Target, a bacterial YdeI/OmpD-associated family protein: MAPTSPRRKRPRYPMPTFIEDALVETKLMAVYKSRPPYQQNDFTGWIARAKREDTRQSRLTQMLNELERGDTYMKMAWRRKSQ

Starting design, a 94-residue minibinder: RIELDAETRARIARVHRRLMRRARRAGISAEDRAQVRQRLDNLPDDVKEDVSEALEEAGGSGLSRREIQELIYAEVRQQARNAVDYRIEDHQEQ

Predicted starting complex, target first:
Amino acid sequence: MAPTSPRRKRPRYPMPTFIEDALVETKLMAVYKSRPPYQQNDFTGWIARAKREDTRQSRLTQMLNELERGDTYMKMAWRRKSQ
Amino acid sequence: RIELDAETRARIARVHRRLMRRARRAGISAEDRAQVRQRLDNLPDDVKEDVSEALEEAGGSGLSRREIQELIYAEVRQQARNAVDYRIEDHQEQ
Repeated sequence: MAPTSPRRKRPRYPMPTFIEDALVETKLMAVYKSRPPYQQNDFTGWIARAKREDTRQSRLTQMLNELERGDTYMKMAWRRKSQ
Repeated sequence: RIELDAETRARIARVHRRLMRRARRAGISAEDRAQVRQRLDNLPDDVKEDVSEALEEAGGSGLSRREIQELIYAEVRQQARNAVDYRIEDHQEQ
């Protein structure tokens, strides 16, 4: 058996139901899934870590706006590479 | 609002420098590393908000100023490590 250098993936942050529901209702799930995996993980973790409901909703709204714009990620300028 | 003292900011900066070196050695491009750096630079504000809200919910007037700095440092360190690790993992899977 060749290499024994196991690559351990960190657990993905599971998507809470309220985020999933919002992405479905706004029809942005396909856009979300098209983002690089590290962005998906950052978005869901960032939103879920908020303790107050109003903070969670504010972060969720921010993600949805960024997905709609298509040129930001976590409040930073981002540009999808052209294909 | 929670203000980070100079010692805590310096500890965070050292963690960020180590993580940026890891990203470079993993082969992440200069353009993508600039975004990683910005992500790390923005992280403490999110953590300060999370800790502040947790302390309010718990009635957290019992923690010293030093203890709050340590909580924020520990959480920033953990989230920064996770963010860079996921970014490296994603890059290596391309």

The binder's second and third helices lay against a site rich in basic and aromatic residues. The target's helices contributed Pro37, Tyr38, Asn41, Asp42, Trp46, Arg49, Thr55 and Arg59, and its loops added Arg10, Lys51, Arg52, Tyr73 and Met76, among others. All structures and binding effects below came from a prediction model, with no laboratory testing. Mutations were always in the binder.

## Design 1: positions 38 and 50

Glutamine 38 was changed to leucine and aspartate 50 to tryptophan, both in helix 2. Gln38 had rested on target Met76, while Asp50 had lain against target Arg49 and formed a salt bridge with Arg59. The predicted effect was strongly negative relative to the starting design, which remained the lead. Leu38 kept its contact, but Trp50 touched target Lys51 instead of the arginines. Losing an acid beside two positive charges was the likely cost.

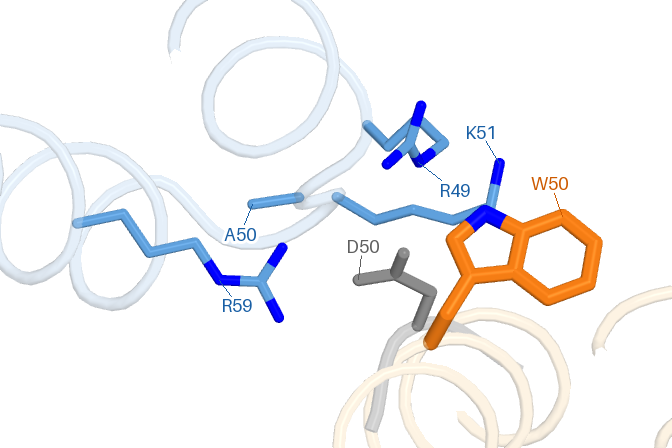
Aspartate 50 to tryptophan near target Arg49, Lys51 and Arg59, with the old side chain gray, the new one orange and target residues blue. Here and below, any dashes link polar atoms that lie close in one sampled model; the text goes by what most predictions agree on, which may be fewer bonds.

## Design 2: positions 39 and 79

This design changed arginine 39 to glutamate and glutamine 79 to phenylalanine. Arg39 had paired with target Asp42 and touched Met76, close to the like-charged Arg49; Gln79, in helix 3, had hydrogen-bonded to that arginine. Computed binding went down sharply, and no reliable complex emerged. Charge repulsion from target Asp42 or the loss of the hydrogen bond could have been responsible.

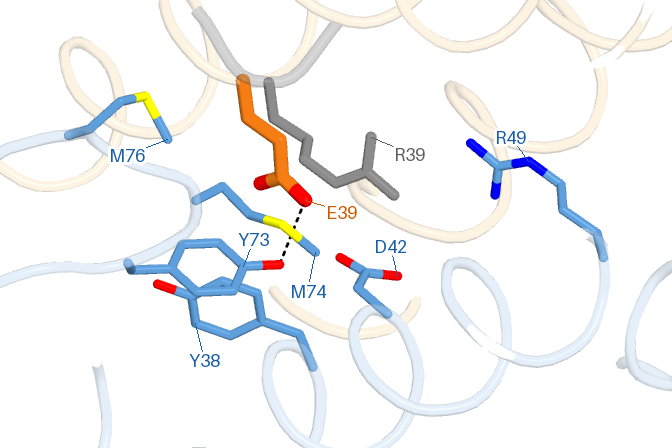
Arginine 39 to glutamate, with target Asp42, Arg49 and Met76.

## Design 3: positions 83 and 87

In helix 3, alanine 83 to leucine was combined with arginine 87 to methionine. Ala83 had only grazed target Asp42, and Arg87 had leaned on target Tyr38. The pair was predicted to strengthen binding, and this design became the current lead.

Leu83 reached both target residues, and Met87 stayed on the tyrosine. Binder Gln35, Val36 and Arg39 gained contacts with target Trp78, Tyr38 and Tyr73, respectively, while binder Asp90 lost touch with the tyrosine at 38. Better nonpolar coverage of that ring probably helped, though neither mutation was tested alone.

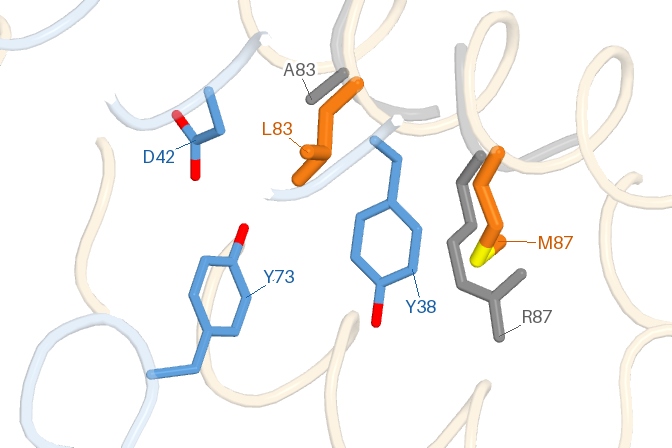
Alanine 83 to leucine and arginine 87 to methionine, with target Tyr38, Asp42 and Tyr73.

## Design 4: positions 49 and 50

Glutamate 49 was changed to histidine and aspartate 50 to glutamate. In the current lead, both acids formed salt bridges with target Arg59, and Asp50 also paired with target Arg49. Computed binding stayed about level, so the lead was kept. His49 hardly reached the target, but Glu50 held both arginines, suggesting that one well-placed acid could suffice here.

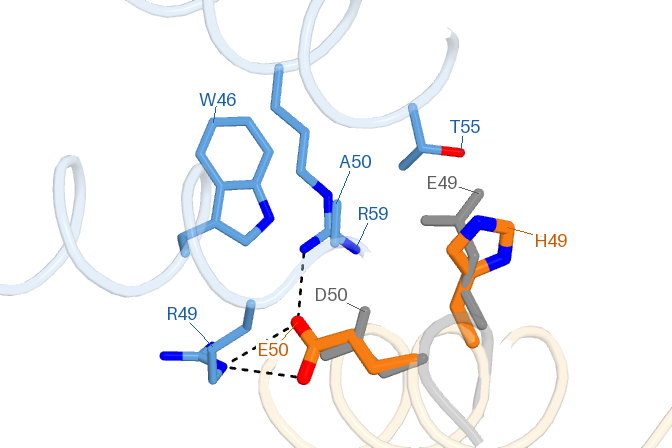
Glutamate 49 to histidine and aspartate 50 to glutamate, with target Arg49, Thr55 and Arg59.

## Design 5: positions 38 and 39

The mutations were glutamine 38 to methionine and arginine 39 to tyrosine. Both original residues had touched target Met76, and Arg39 had also contacted Tyr73 and Met74 while pairing with Asp42. This design was far inferior by the score and could not be placed with confidence. Tyrosine offered a packing surface but no positive charge for the target's aspartate, a plausible cause.

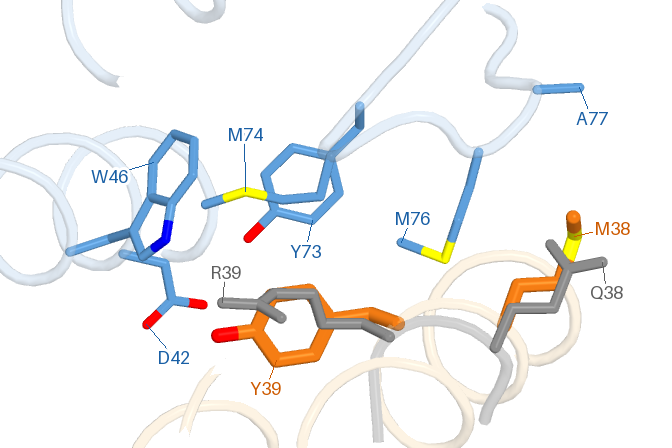
Glutamine 38 to methionine and arginine 39 to tyrosine, with target Asp42, Tyr73 and Met76.

## Design 6: positions 38 and 86

Glutamine 38 to tyrosine came with tyrosine 86 to serine. Gln38 had contacted target Met76, and Tyr86 had lain against target Arg10, Tyr38 and Asn41. The predicted effect was neutral, and neither mutation was retained. The binder's new tyrosine still met Met76, while Ser86 hydrogen-bonded to target Arg10 and touched target Tyr38. An aromatic ring at 86 appeared dispensable.

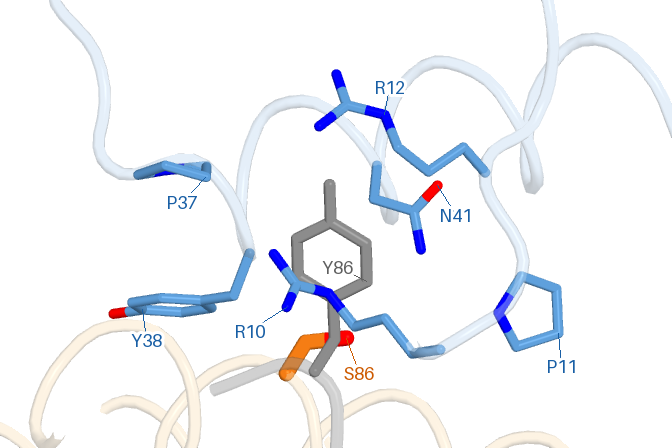
Tyrosine 86 to serine, with target Arg10, Tyr38 and Asn41.

## Design 7: positions 39 and 46

Arginine 39, the partner of target Asp42, was changed to tryptophan, and aspartate 46 to alanine. Asp46 had touched and hydrogen-bonded to target Trp46. Together they were predicted to weaken binding greatly, and the binder's placement became uncertain. Both mutations removed polar interactions, so either could have contributed.

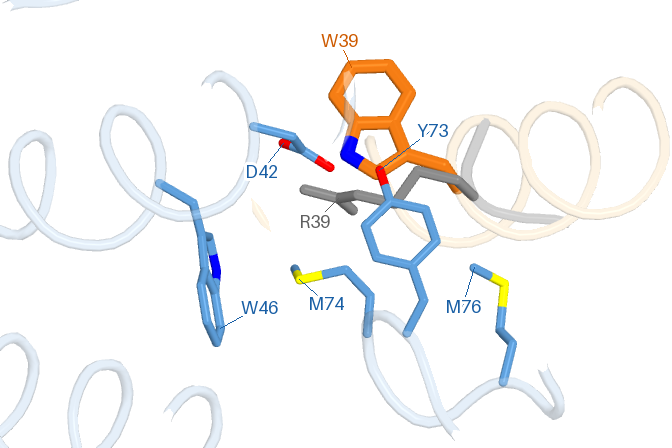
Arginine 39 to tryptophan, laid onto the earlier design's pose, with target Asp42, Trp46 and Tyr73.

## Design 8: positions 39 and 86

This design paired arginine 39 to histidine with tyrosine 86 to phenylalanine. Arg39 had reached target Asp42 and the Tyr73 loop, and Tyr86 had touched target Arg10, Tyr38 and Asn41. Computed binding fell steeply, with no dependable pose. Since position 86 had tolerated serine, the short and mostly uncharged histidine was the likelier cause.

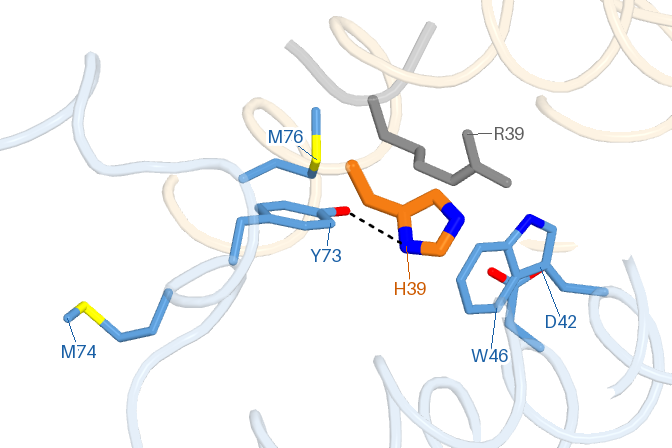
Arginine 39 to histidine, with target Asp42, Tyr73 and Met74.

## Design 9: positions 39 and 87

Arginine 39 to serine was combined with methionine 87 to phenylalanine. The arginine had linked target Asp42 with the Tyr73 loop, and the methionine had covered target Tyr38. The predicted effect was strongly negative, and the model found no convincing arrangement. Serine probably lacked both the reach and the charge needed, leaving the phenylalanine's own effect unknown.

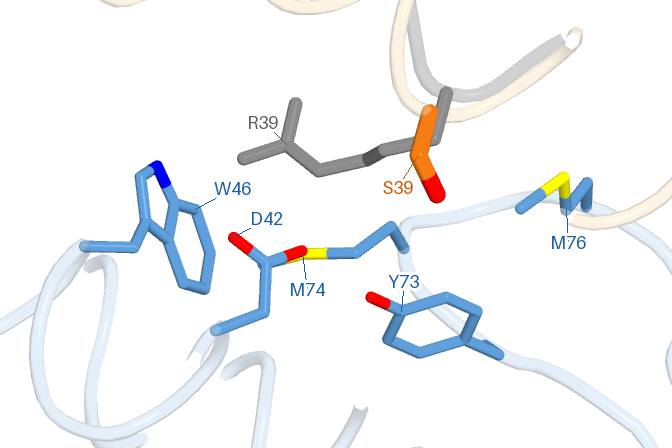
Arginine 39 to serine, with target Asp42, Tyr73 and Met76.

## Design 10: positions 39 and 75

Arginine 39 was changed to lysine and glutamate 75 to valine. Arg39 had held its salt bridge to target Asp42, whereas Glu75, in helix 3, had only brushed target Arg49. The design was far inferior by the score, with no trustworthy pose. Lysine preserved the charge, so arginine's flat guanidinium group, suited to both packing and paired hydrogen bonds, may have mattered. A cost from the valine could not be excluded.

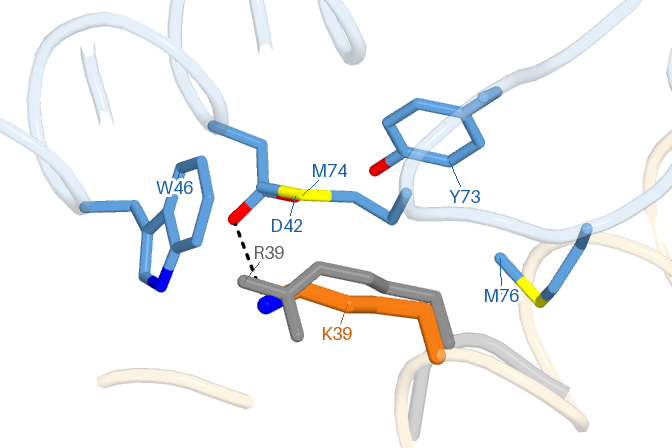
Arginine 39 to lysine, with target Asp42, Tyr73 and Met74.

## Design 11: positions 32 and 57

Two helix 2 acids were altered, aspartate 32 to glutamate and glutamate 57 to aspartate. Asp32 had paired with target Lys81, and Glu57 had skimmed target Lys51. Computed binding hardly moved, and the lead stood. Glu32 lost the salt bridge, while Asp57 settled against target Lys51. The bridge was probably minor, or its loss was offset.

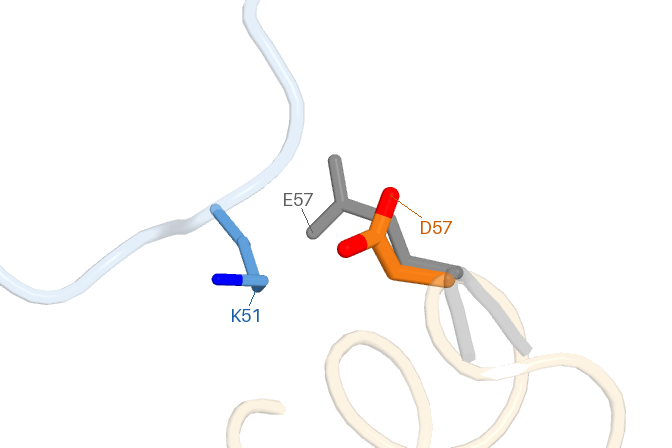
Glutamate 57 to aspartate, beside target Lys51.

## Design 12: positions 35 and 83

Glutamine 35 to methionine accompanied leucine 83 to isoleucine. Gln35 had touched target Tyr73 and Trp78, and Leu83 target Tyr38 and Asp42. The design was comparable to the current lead by the score and was set aside. Met35 added target Met76, but Ile83 lost target Tyr38, so the packing changes may have cancelled.

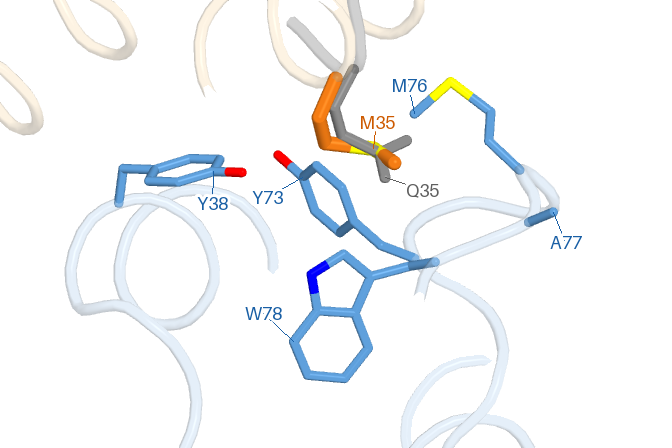
Glutamine 35 to methionine, with target Tyr73, Met76 and Trp78.

## Design 13: positions 32 and 53

Aspartate 32, paired with target Lys81, was changed to alanine, and glutamate 53 to leucine. Glu53 had hydrogen-bonded to target Thr55 and the backbone of Lys51 and Arg52. The mutations were predicted to weaken binding substantially. Ala32 made no lasting contact, and Leu53 merely grazed the threonine. Because design 11 had tolerated losing the bridge at 32, leucine's inability to accept hydrogen bonds was the likelier explanation.

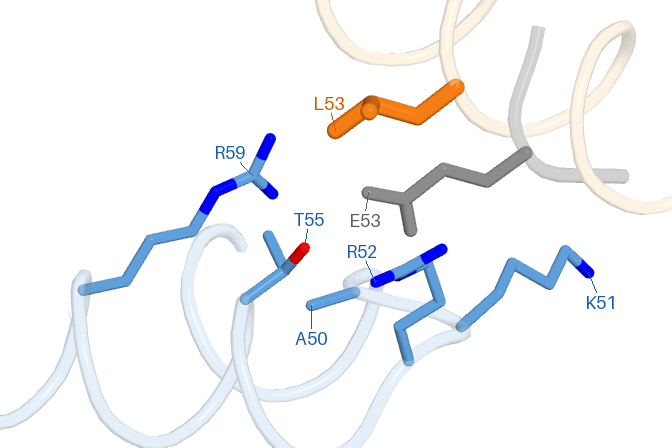
Glutamate 53 to leucine, with target Lys51, Arg52 and Thr55.

## Design 14: positions 31 and 90

The mutations were glutamate 31 to histidine and aspartate 90 to glutamate. Glu31 had lightly touched target Arg79 and Lys81, and Asp90 had rested on target Pro37. The predicted effect was negligible, leaving the lead unchanged. His31 hydrogen-bonded to the backbone of target Arg79, and Glu90 stayed on the proline. The added bond may have been too exposed to matter.

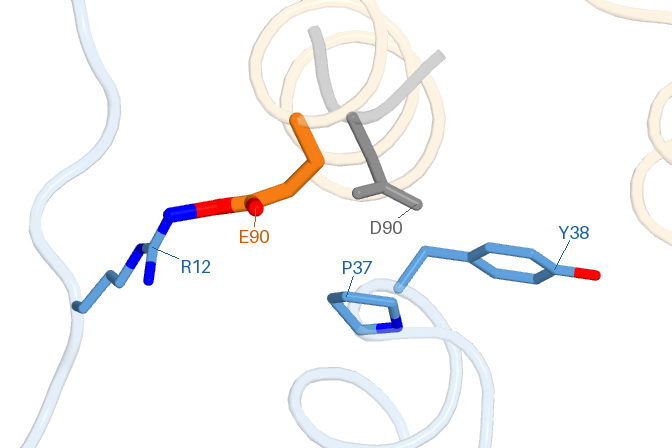
Aspartate 90 to glutamate, with target Arg12, Pro37 and Tyr38.

## Design 15: positions 79 and 86

Glutamine 79 was changed to aspartate and tyrosine 86 to glutamate. Gln79 had hydrogen-bonded to target Arg49, and Tyr86 had contacted target Arg10, Tyr38 and Asn41. Computed binding was essentially unchanged, and neither was kept. Binder Asp79 and Glu75 formed salt bridges with target Arg49, as did Glu86 with target Arg12. These ion pairs perhaps only repaid the cost of displacing water.

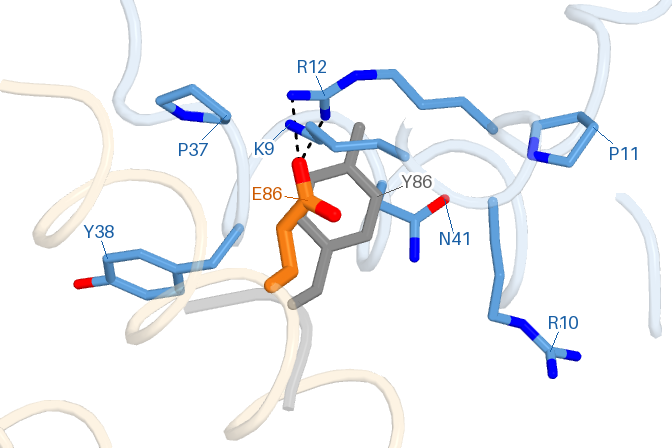
Tyrosine 86 to glutamate, with target Arg12, Pro37 and Tyr38.

## Design 16: positions 31 and 83

Glutamate 31 to tyrosine was tested with leucine 83 to methionine. Glu31 had made slight contact with target Arg79 and Lys81, while Leu83 had lain on target Tyr38 and Asp42. The design tied roughly with the lead by the score and did not replace it. Tyr31 gained target Trp78 and a hydrogen bond to the Arg79 backbone. Met83 lost target Tyr38, and binder Asp50 lost its bridge to target Arg49, possibly offsetting those gains.

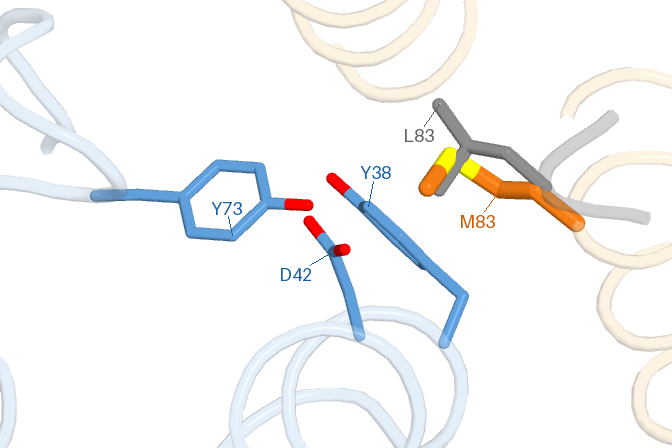
Leucine 83 to methionine, with target Tyr38, Asp42 and Tyr73.

## Design 17: positions 38 and 86

Glutamine 38 was changed to arginine and tyrosine 86 to isoleucine. Gln38 had touched target Met76, and Tyr86 target Arg10, Tyr38 and Asn41. Computed binding went up, making this the current lead.

Binder Arg38 stayed on Met76, while Ile86 traded target Arg10 for Pro37 and kept its other contacts. Binder Arg39 also no longer sat near the like-charged target Arg49. Compact nonpolar packing and reduced repulsion may both have helped, but the two mutations' shares could not be separated.

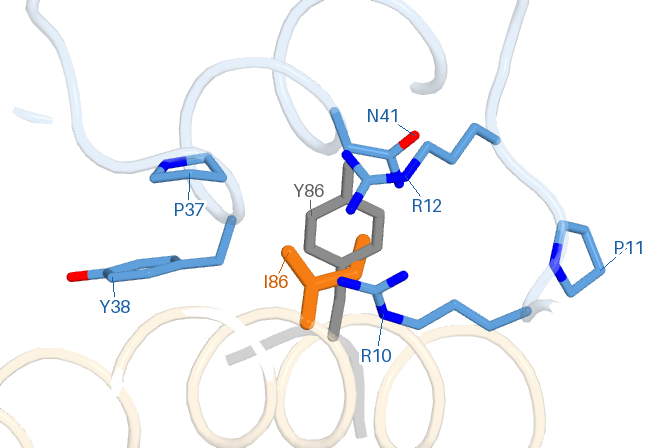
Tyrosine 86 to isoleucine, with target Pro37, Tyr38 and Asn41.

## Design 18: positions 49 and 75

Glutamate 49 to isoleucine was paired with glutamate 75 to glutamine. Glu49 had formed a salt bridge with target Arg59, and Glu75 had grazed target Arg49. The predicted effect was neutral, so the lead was retained. Ile49 made only faint contact with Arg59, and Gln75 none that persisted. As in design 4, the acid at binder position 50 probably sufficed.

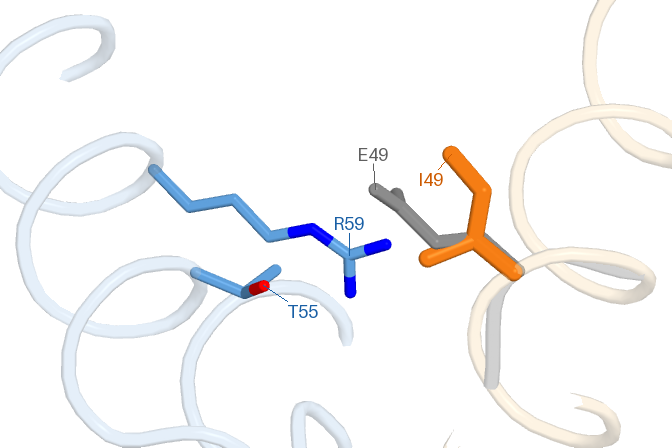
Glutamate 49 to isoleucine, with target Thr55 and Arg59.

## Resulting design and target preferences

Design 17 was the best overall, far superior to the start by the score and with a confidently predicted interface. It carried glutamine 38 to arginine, alanine 83 to leucine, tyrosine 86 to isoleucine and arginine 87 to methionine.

Final sequence: RIELDAETRARIARVHRRLMRRARRAGISAEDRAQVRRRLDNLPDDVKEDVSEALEEAGGSGLSRREIQELIYAEVRQQARNLVDIMIEDHQEQ

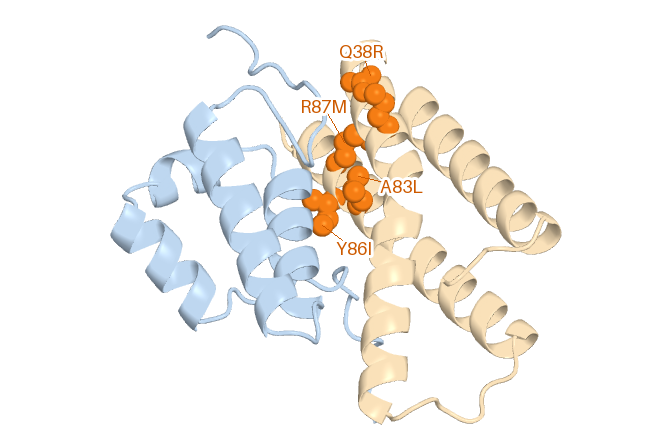
The whole final complex, with the target pale blue, the binder pale orange and side chains differing from the start as orange spheres.

In the binder's helix 2, the predictions favored arginine at 39, paired with target Asp42 and lying against Tyr73, Met74 and Met76. Every replacement, even lysine, came with a large predicted loss, although always alongside a second mutation. They also favored aspartate or glutamate at 50, facing target Arg49 and Arg59, and glutamate at 53 to bond with the target's Lys51 loop and Thr55. In helix 3, they favored medium-sized nonpolar side chains, Leu83, Ile86 and Met87, around target Tyr38 and its neighbors.

Binder positions 31, 32, 38, 49 and 86 tolerated varied chemistry, and extra hydrogen bonds or salt bridges at the edges brought no clear predicted gain. The predictions argued against replacing Arg39 or putting hydrophobic residues at 50 and 53, and more tentatively against removing the polar groups at 46 and 79.